Researcher: The target is a Rieske domain-containing protein from the Bacteroidota/Chlorobiota group.

Target sequence: MSTQSRRDFLRRATSSVGLVLSAPVIAGIVTGCEQDESNPTTPTGQTFTVDISKLPELAAIGGITLQAVTGLNANEPVFISRIADSTFAVFSSTCTHQGCPVDLPASPQGNCVCPCHRAEFSRTDGSVTRQPLSGSATNLKRFTATFDAQSNVLTITT

Starting minibinder: QKKKKRKMTEDEKILILWLAKRAAAKVVEYAKENGETGFSAEEIAEFLYEKFKKALKKLPFDFDVEEFEKFLKKLRRVILKQVKKVQ

Computed backbone of the complex, before any changes:
């Protein structure tokens, strides 16, 4: 395969998997992540807060979103899933099989899917729902979370 | 009036790196599904790195040159590591 043919294939691959790597798209994805600029220390029992009112994906029960919170989860994003009016589950986006980034569900009824070997995890608690094509996965790491309905603030404890 | 530039936050860096790892995983999966096994990890990673670098230069961030180059080095390394992991 020639150099031009190889580059054409990679261009098609990014287009076919829906990867839009433009400045406006990346800006749109990251503009909602400006939370807290504090630099916390890393002792056990550290707490983190998320303003749920700023996350429209979590407005309804069954909603799920991905959030980056500096210092939480070894600086890997977490899923936040609304499972009841005042109950949220928080779990790692790092696949327990080989550490690949686990994707948000592709459909309203779908699970989180790891693209590397197709392990699947429950959208509601991160428990393994389908083992990978090879090897094994365990449940995604879960974090304790408590919700204050008056402030709409979710507090995540490590 | 043009959008004011600002510094990139640590949360934003985490998300950009996550997006890059996701892109690496999806492109490698696409290549496998289409029977294309002759790409080196370096070829795939450099292609993705250049796409992300180009997009990052257009973002409304006020980059310190040293800080931005440090982030770009990390981004390149993270992409390559991810491609090697999933290939």
């Amino acid at each position: 395969m020639s150099t031009q043919s190889r580059r054409d294939f990679l261009r098609r691959a990014t287009s076919s998997v829906g990867l839009v790597l433009s400045a406006p798209v990346i800006a749109g994805i990251v503009t909602g992540c400006e939370q807290d600029e504090s630099n916390p220390t890393t002792p056990t029992g550290q707490t983190f807060t998320v303003d749920i009112s700023k996350l429209p994906e979590l407005a309804a029960i069954g909603g799920i979103t991905l959030q980056a919170v500096t210092g939480l989860n070894a600086n890997e994003p977490v899923f936040i899933s609304r499972i009841a009016d005042s109950t949220f589950a928080v779990f790692s986006s790092t696949c327990t099989h080989q550490g690949c980034p686990v994707d948000l569900p592709a459909s309203p009824q779908g699970n989180c899917v790891c693209p590397c070997h197709r392990a699947e995890f429950s959208r509601t608690d991160g428990s393994v729902t389908r083992q990978p094509l090879s090897g094994s996965a365990t449940n995604l790491k879960r974090f304790t979370a408590t919700f204050d309905a008056q402030s709409n603030v979710l507090t995540i404890t490590t | 009036q043009k959008k004011k530039k600002r510094k990139m936050t640590e949360d934003e860096k985490i998300l950009i790196l996550w997006l890059a790892k996701r892109a690496a995983a999806k492109v490698v999966e696409y290549a496998k599904e289409n029977g294309e096994t002759g790409f080196s990890a370096e070829e795939i990673a450099e292609f993705l790195y250049e796409k992300f670098k180009k997009a990052l230069k257009k973002l409304p961030f006020d980059f310190d040159v040293e800080e931005f180059e440090k982030f770009l080095k990390k981004l390149r390394r993270v992409i390559l590591k991810q491609v090697k992991k999933v290939q």

Modeller: All structures and binding effects here are computed predictions, not measurements.

Researcher: Does binding survive the binder edits E36S/E43Q intact?

Modeller: Yes, it is predicted intact. Ser36 still rests against target Phe9, while Gln43 touches target Arg6 without glutamate's salt bridge, suggesting that charge pair is dispensable. The starting design remains the parent sequence.

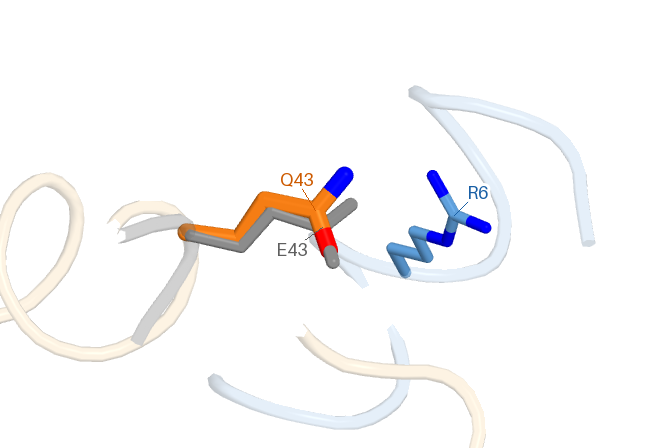
E43Q beside target Arg6, with the old side chain gray, the new one orange and target residues blue. The close-ups each come from a single predicted structure, whose polar contacts are dashed; some don't hold up in repeat predictions, and the text doesn't count them.

Researcher: Compare I14A/E29D with the parent sequence: which binds more tightly?

Modeller: The parent sequence, by a large predicted margin. In the binder's first helix, Ile14 fits against target Ala68, Asn75, Glu76 and Pro77, a patch alanine hardly reaches. That loss probably outweighs Asp29's new salt bridge to target Arg118.

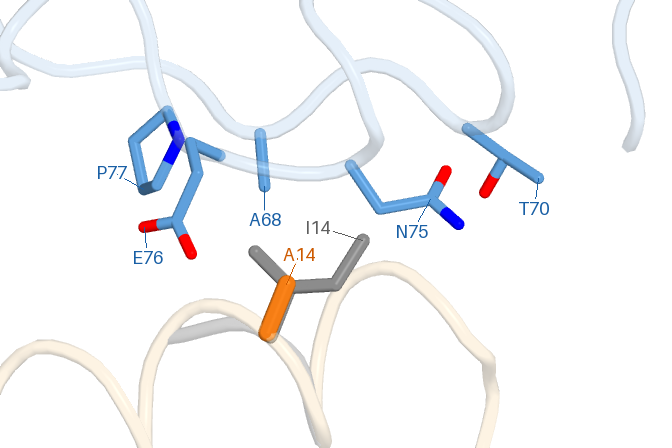
I14A with target Ala68, Asn75, Glu76 and Pro77.

Researcher: True or false: A25V/E29N weakens binding.

Modeller: False, predicted binding strengthens. Further along that helix, Ala25 meets only target Pro115, whereas valine adds Pro101 and Cys116, a good nonpolar match. Asn29 replaces glutamate's glancing contacts with a hydrogen bond to the target's Pro115 backbone. Either edit could contribute, and both join the parent sequence.

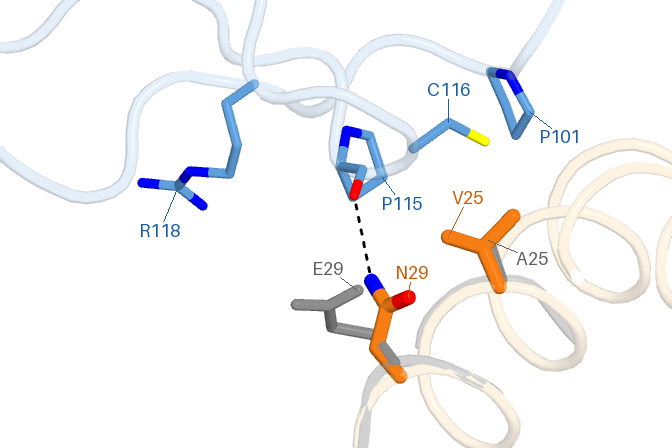
A25V/E29N with target Pro101, Pro115, Cys116 and Arg118.

Researcher: Suppose T9E/L19Q/K85R were present. Would this be a poorer binder?

Modeller: Yes, it is predicted to be poorer. Binder loop position 9 makes no lasting contact either way. Polar Gln19 meets target Val20 where leucine meets Ile29, and Arg85 adds a hydrogen bond to the target's Gly99 backbone. Elsewhere, binder Asp11 loses two hydrogen bonds to target Thr70, which may contribute to the decline.

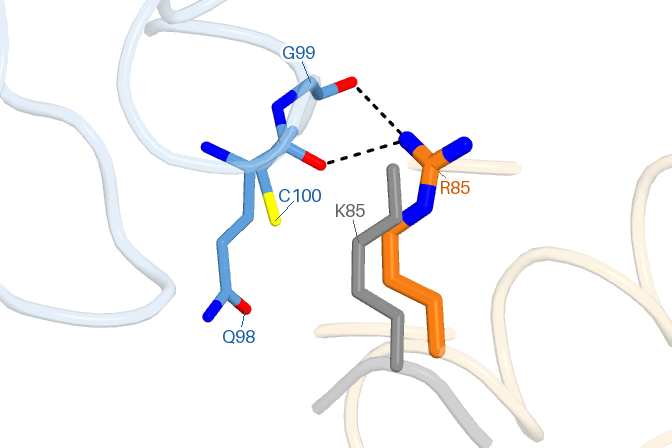
K85R with target Gln98, Gly99 and Cys100.

Researcher: What's the binding verdict on E12D/L15M/K26G?

Modeller: Favorable: stronger predicted binding. Asp12 keeps the contact with target Val30. Flexible, nonpolar Met15 leaves Val30 but retains target Ile29 and Cys33 and adds Leu66, Ala68 and Pro77. That wider reach may outweigh Gly26 giving up lysine's salt bridge to target Asp103 and most contact with Val17. All three edits are carried forward.

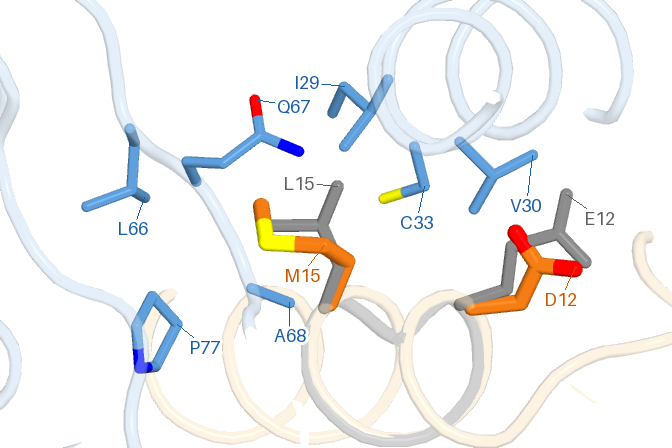
E12D/L15M with target Ile29, Val30, Cys33, Leu66, Ala68 and Pro77.

Researcher: Does binding survive E10N/K51E intact?

Modeller: Yes, as modelled. Asn10 lies against target Thr70 just as glutamate does, and binder position 51 only trades a faint contact with target Leu21 for one with Arg7. The parent sequence stays.

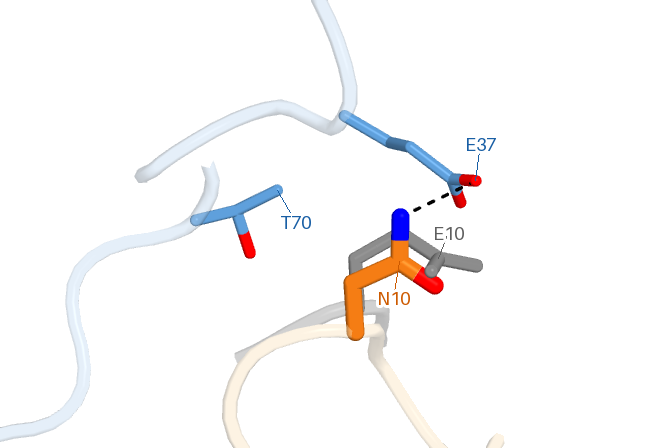
E10N with target Glu37 and Thr70.

Researcher: Which binds more tightly, I16L/Y30E/F61L or the parent sequence?

Modeller: Neither; the predictions look equivalent, so the edits are left behind. Leu16 preserves contact with target Val30, which binder position 61 still only grazes. Glu30 keeps target Phe9 and Ala13 but loses Arg12 and Ser16, so the tyrosine ring seems nonessential.

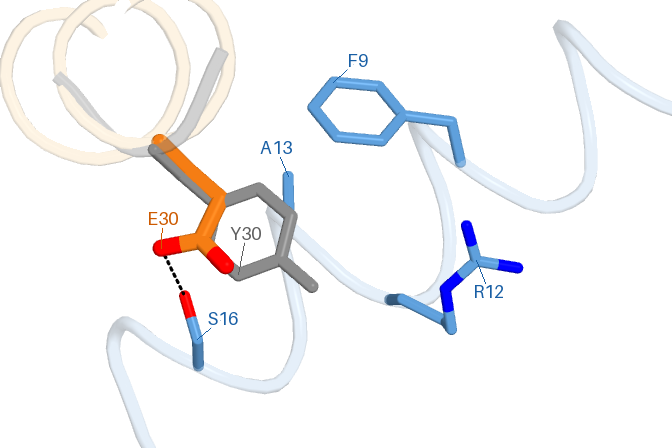
Y30E with target Phe9, Arg12, Ala13 and Ser16.

Researcher: True or false: D11F/V27Q weakens binding.

Modeller: True, it is predicted to weaken. Phe11 gains contact with target Val30 and Glu34 but forfeits all of aspartate's hydrogen bonds to Thr70. Gln27 replaces valine's packing against target Thr14 with hydrogen bonds to it and the Leu10 backbone. Losing the Thr70 bonds is a plausible cause, though neither edit is isolated.

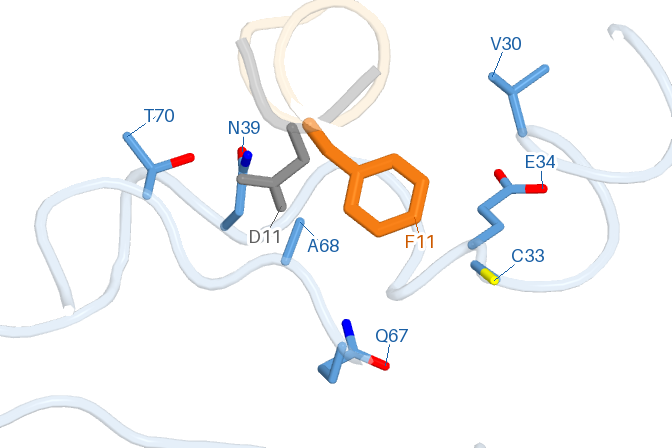
D11F with target Val30, Cys33, Glu34, Ala68 and Thr70.

Researcher: Suppose D11N/F47Y/Q82R were present. Would binding be poorer?

Modeller: No, it is expected to be about as good. Asn11 still hydrogen-bonds to target Thr70 and adds a bond to the Ala68 backbone, so bonding may matter more than charge. Tyr47 keeps target Leu10 and Thr14 and bonds to Arg11's backbone, while binder position 82 remains peripheral. The parent sequence is unchanged.

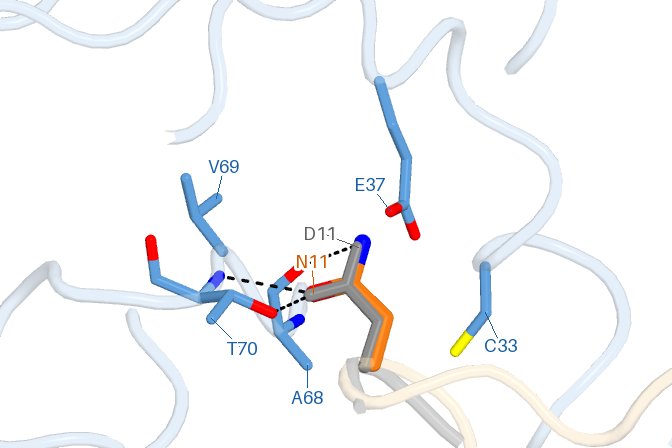
D11N with target Cys33, Ala68 and Thr70.

Researcher: What's the binding verdict on D11N/F52L?

Modeller: Indifferent: no real predicted change, and neither edit is kept. Asn11 again bonds to target Ala68 and Thr70. In the binder's second helix, the smaller Leu52 holds target Leu21 but loses Ile26. Binder Ile16 picks up that contact, perhaps compensating.

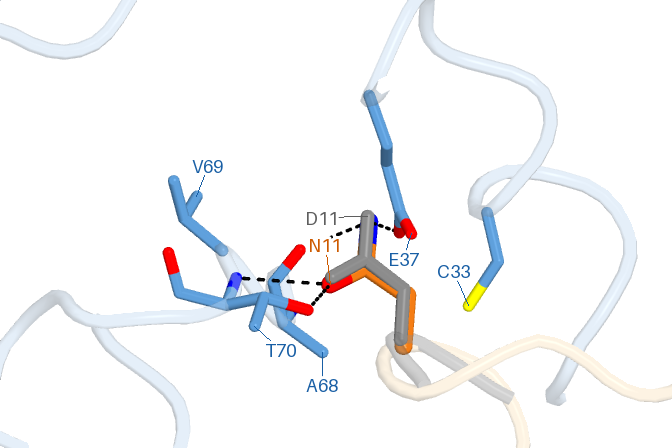
D11N beside target Ala68, Val69 and Thr70.

Researcher: Does binding survive N29M/E36I intact?

Modeller: Yes, predicted binding holds level. Met29 touches target Cys116 and gives up the hydrogen bond to Pro115, suggesting that bond is replaceable. In the binder's loop, Ile36 adds target Met1 to the existing Phe9 contact. The parent sequence stands.

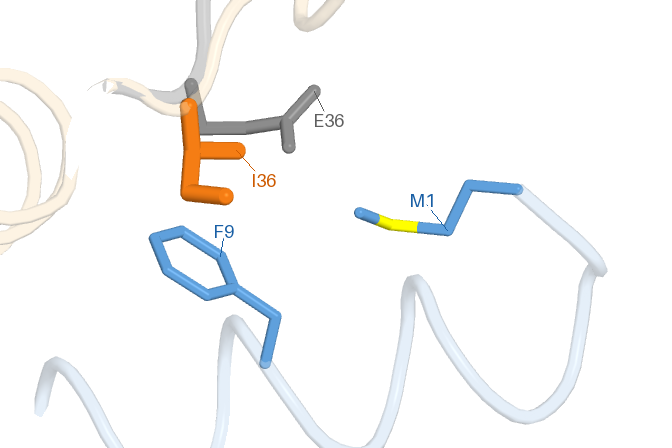
E36I with target Met1 and Phe9.

Researcher: Compare V25L/A31Y with the parent sequence: which binds more tightly?

Modeller: The parent sequence is predicted to bind far more tightly. Leu25 keeps target Cys116 but loses Pro101 and Pro115, and binder Asn29 loses its hydrogen bond. Leucine may be too long for this spot. Tyr31 meets target Phe9 as alanine does, though its bulk could also matter.

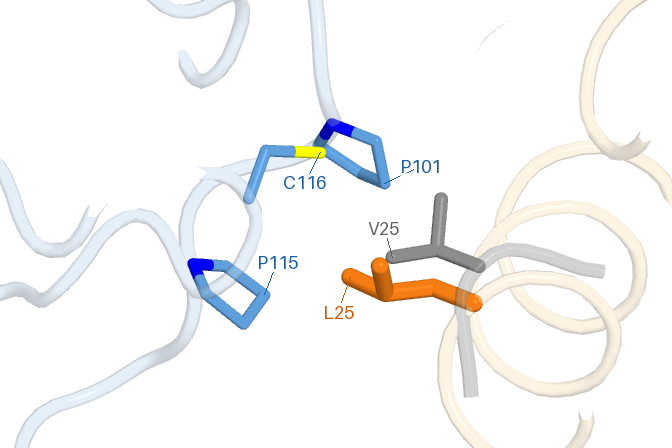
V25L with target Pro101, Pro115 and Cys116.

Researcher: True or false: E36K/K51R/L59P weakens binding.

Modeller: False; computed binding barely shifts, and the parent sequence stays. Lys36 adds target Met1, and Arg51 settles against target Thr14 and Leu21. Pro59 sheds most of leucine's contact with target Ala23, Ile26 and Ala27, but binder Pro60 and Phe61 appear to cover part of the gap.

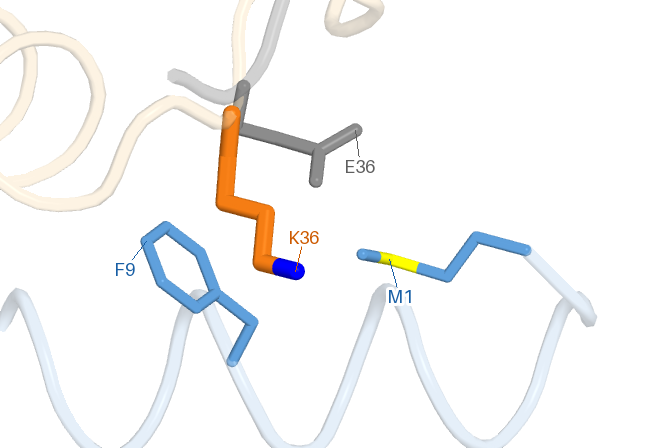
E36K with target Met1 and Phe9.

Researcher: Suppose V25Y/K85R were present. Would this be a poorer binder?

Modeller: Yes, a far poorer one in the prediction. Tyr25 touches target Pro115 and Cys116 and takes over binder Asn29's hydrogen bond, but loses target Pro101. Arg85 bonds to the backbone of target Gln98 and Gly99, which lysine only brushes. Alongside the leucine result, this suggests position 25 suits a compact side chain, although arginine may share the blame.

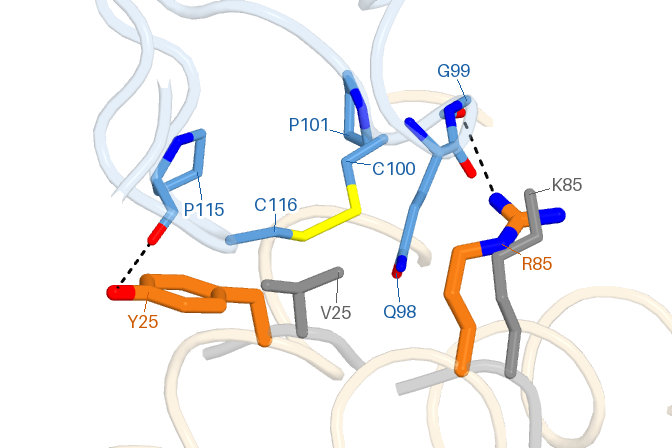
V25Y/K85R with target Gln98, Gly99, Pro101, Pro115 and Cys116.

Researcher: What's the binding verdict on E36Y/F47D?

Modeller: Indifferent: predicted binding is similar, so neither edit is retained. Tyr36 adds target Met1. Short, charged Asp47 keeps target Leu10 but loses the ring's contacts with Arg11 and Thr14. Binder Lys51 now hydrogen-bonds to that threonine, possibly offsetting the loss.

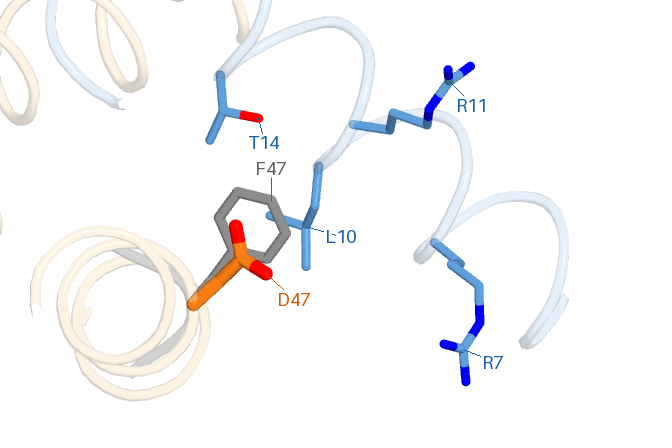
F47D with target Arg7, Leu10, Arg11 and Thr14.

Researcher: Does binding survive R22Y/E43K intact?

Modeller: Yes, it is modelled as about equal. Tyr22 replaces arginine's salt bridge to target Asp103 with a hydrogen bond, keeps target Pro101 and Pro115, and adds target Leu19. Lys43 reverses the charge and loses the salt bridge to target Arg6, which again looks dispensable. The parent sequence is kept.

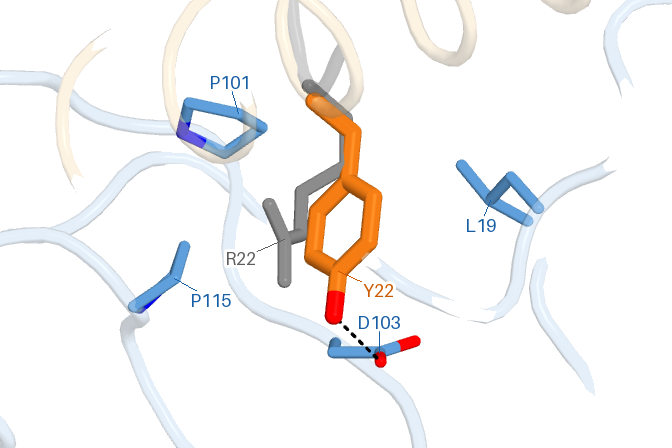
R22Y with target Leu19, Pro101, Asp103 and Pro115.

Researcher: Which design is best overall?

Modeller: The one carrying E12D/L15M/A25V/K26G/E29N, which is predicted to bind better than the start, with a confidently modelled interface.

Final sequence: QKKKKRKMTEDDKIMILWLAKRAAVGVVNYAKENGETGFSAEEIAEFLYEKFKKALKKLPFDFDVEEFEKFLKKLRRVILKQVKKVQ

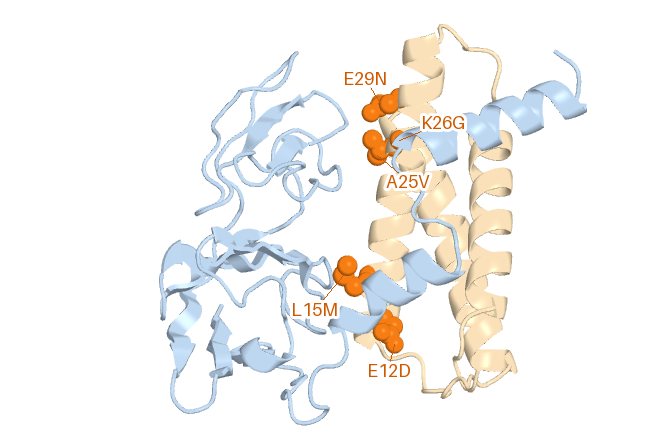
The final complex, with the target pale blue, the binder pale orange and side chains that differ from the start as orange spheres.

Researcher: What does this target want from a binder?

Modeller: The predictions favor a first helix with closely fitted nonpolar side chains: Ile14 against target Ala68 and Pro77, Met15 spanning target Ile29, Leu66 and Pro77, and Val25 against target Pro101, Pro115 and Cys116. They also favor aspartate or asparagine at binder position 11, hydrogen-bonded to target Thr70. Because the edits come in groups, each preference is an inference.

Binder positions 30, 36, 43, 47 and 51 look tolerant, even of changes in charge. The predictions argue against shrinking binder position 14 to alanine, enlarging 25 to leucine or tyrosine, or trading the hydrogen bonds at 11 for a nonpolar ring.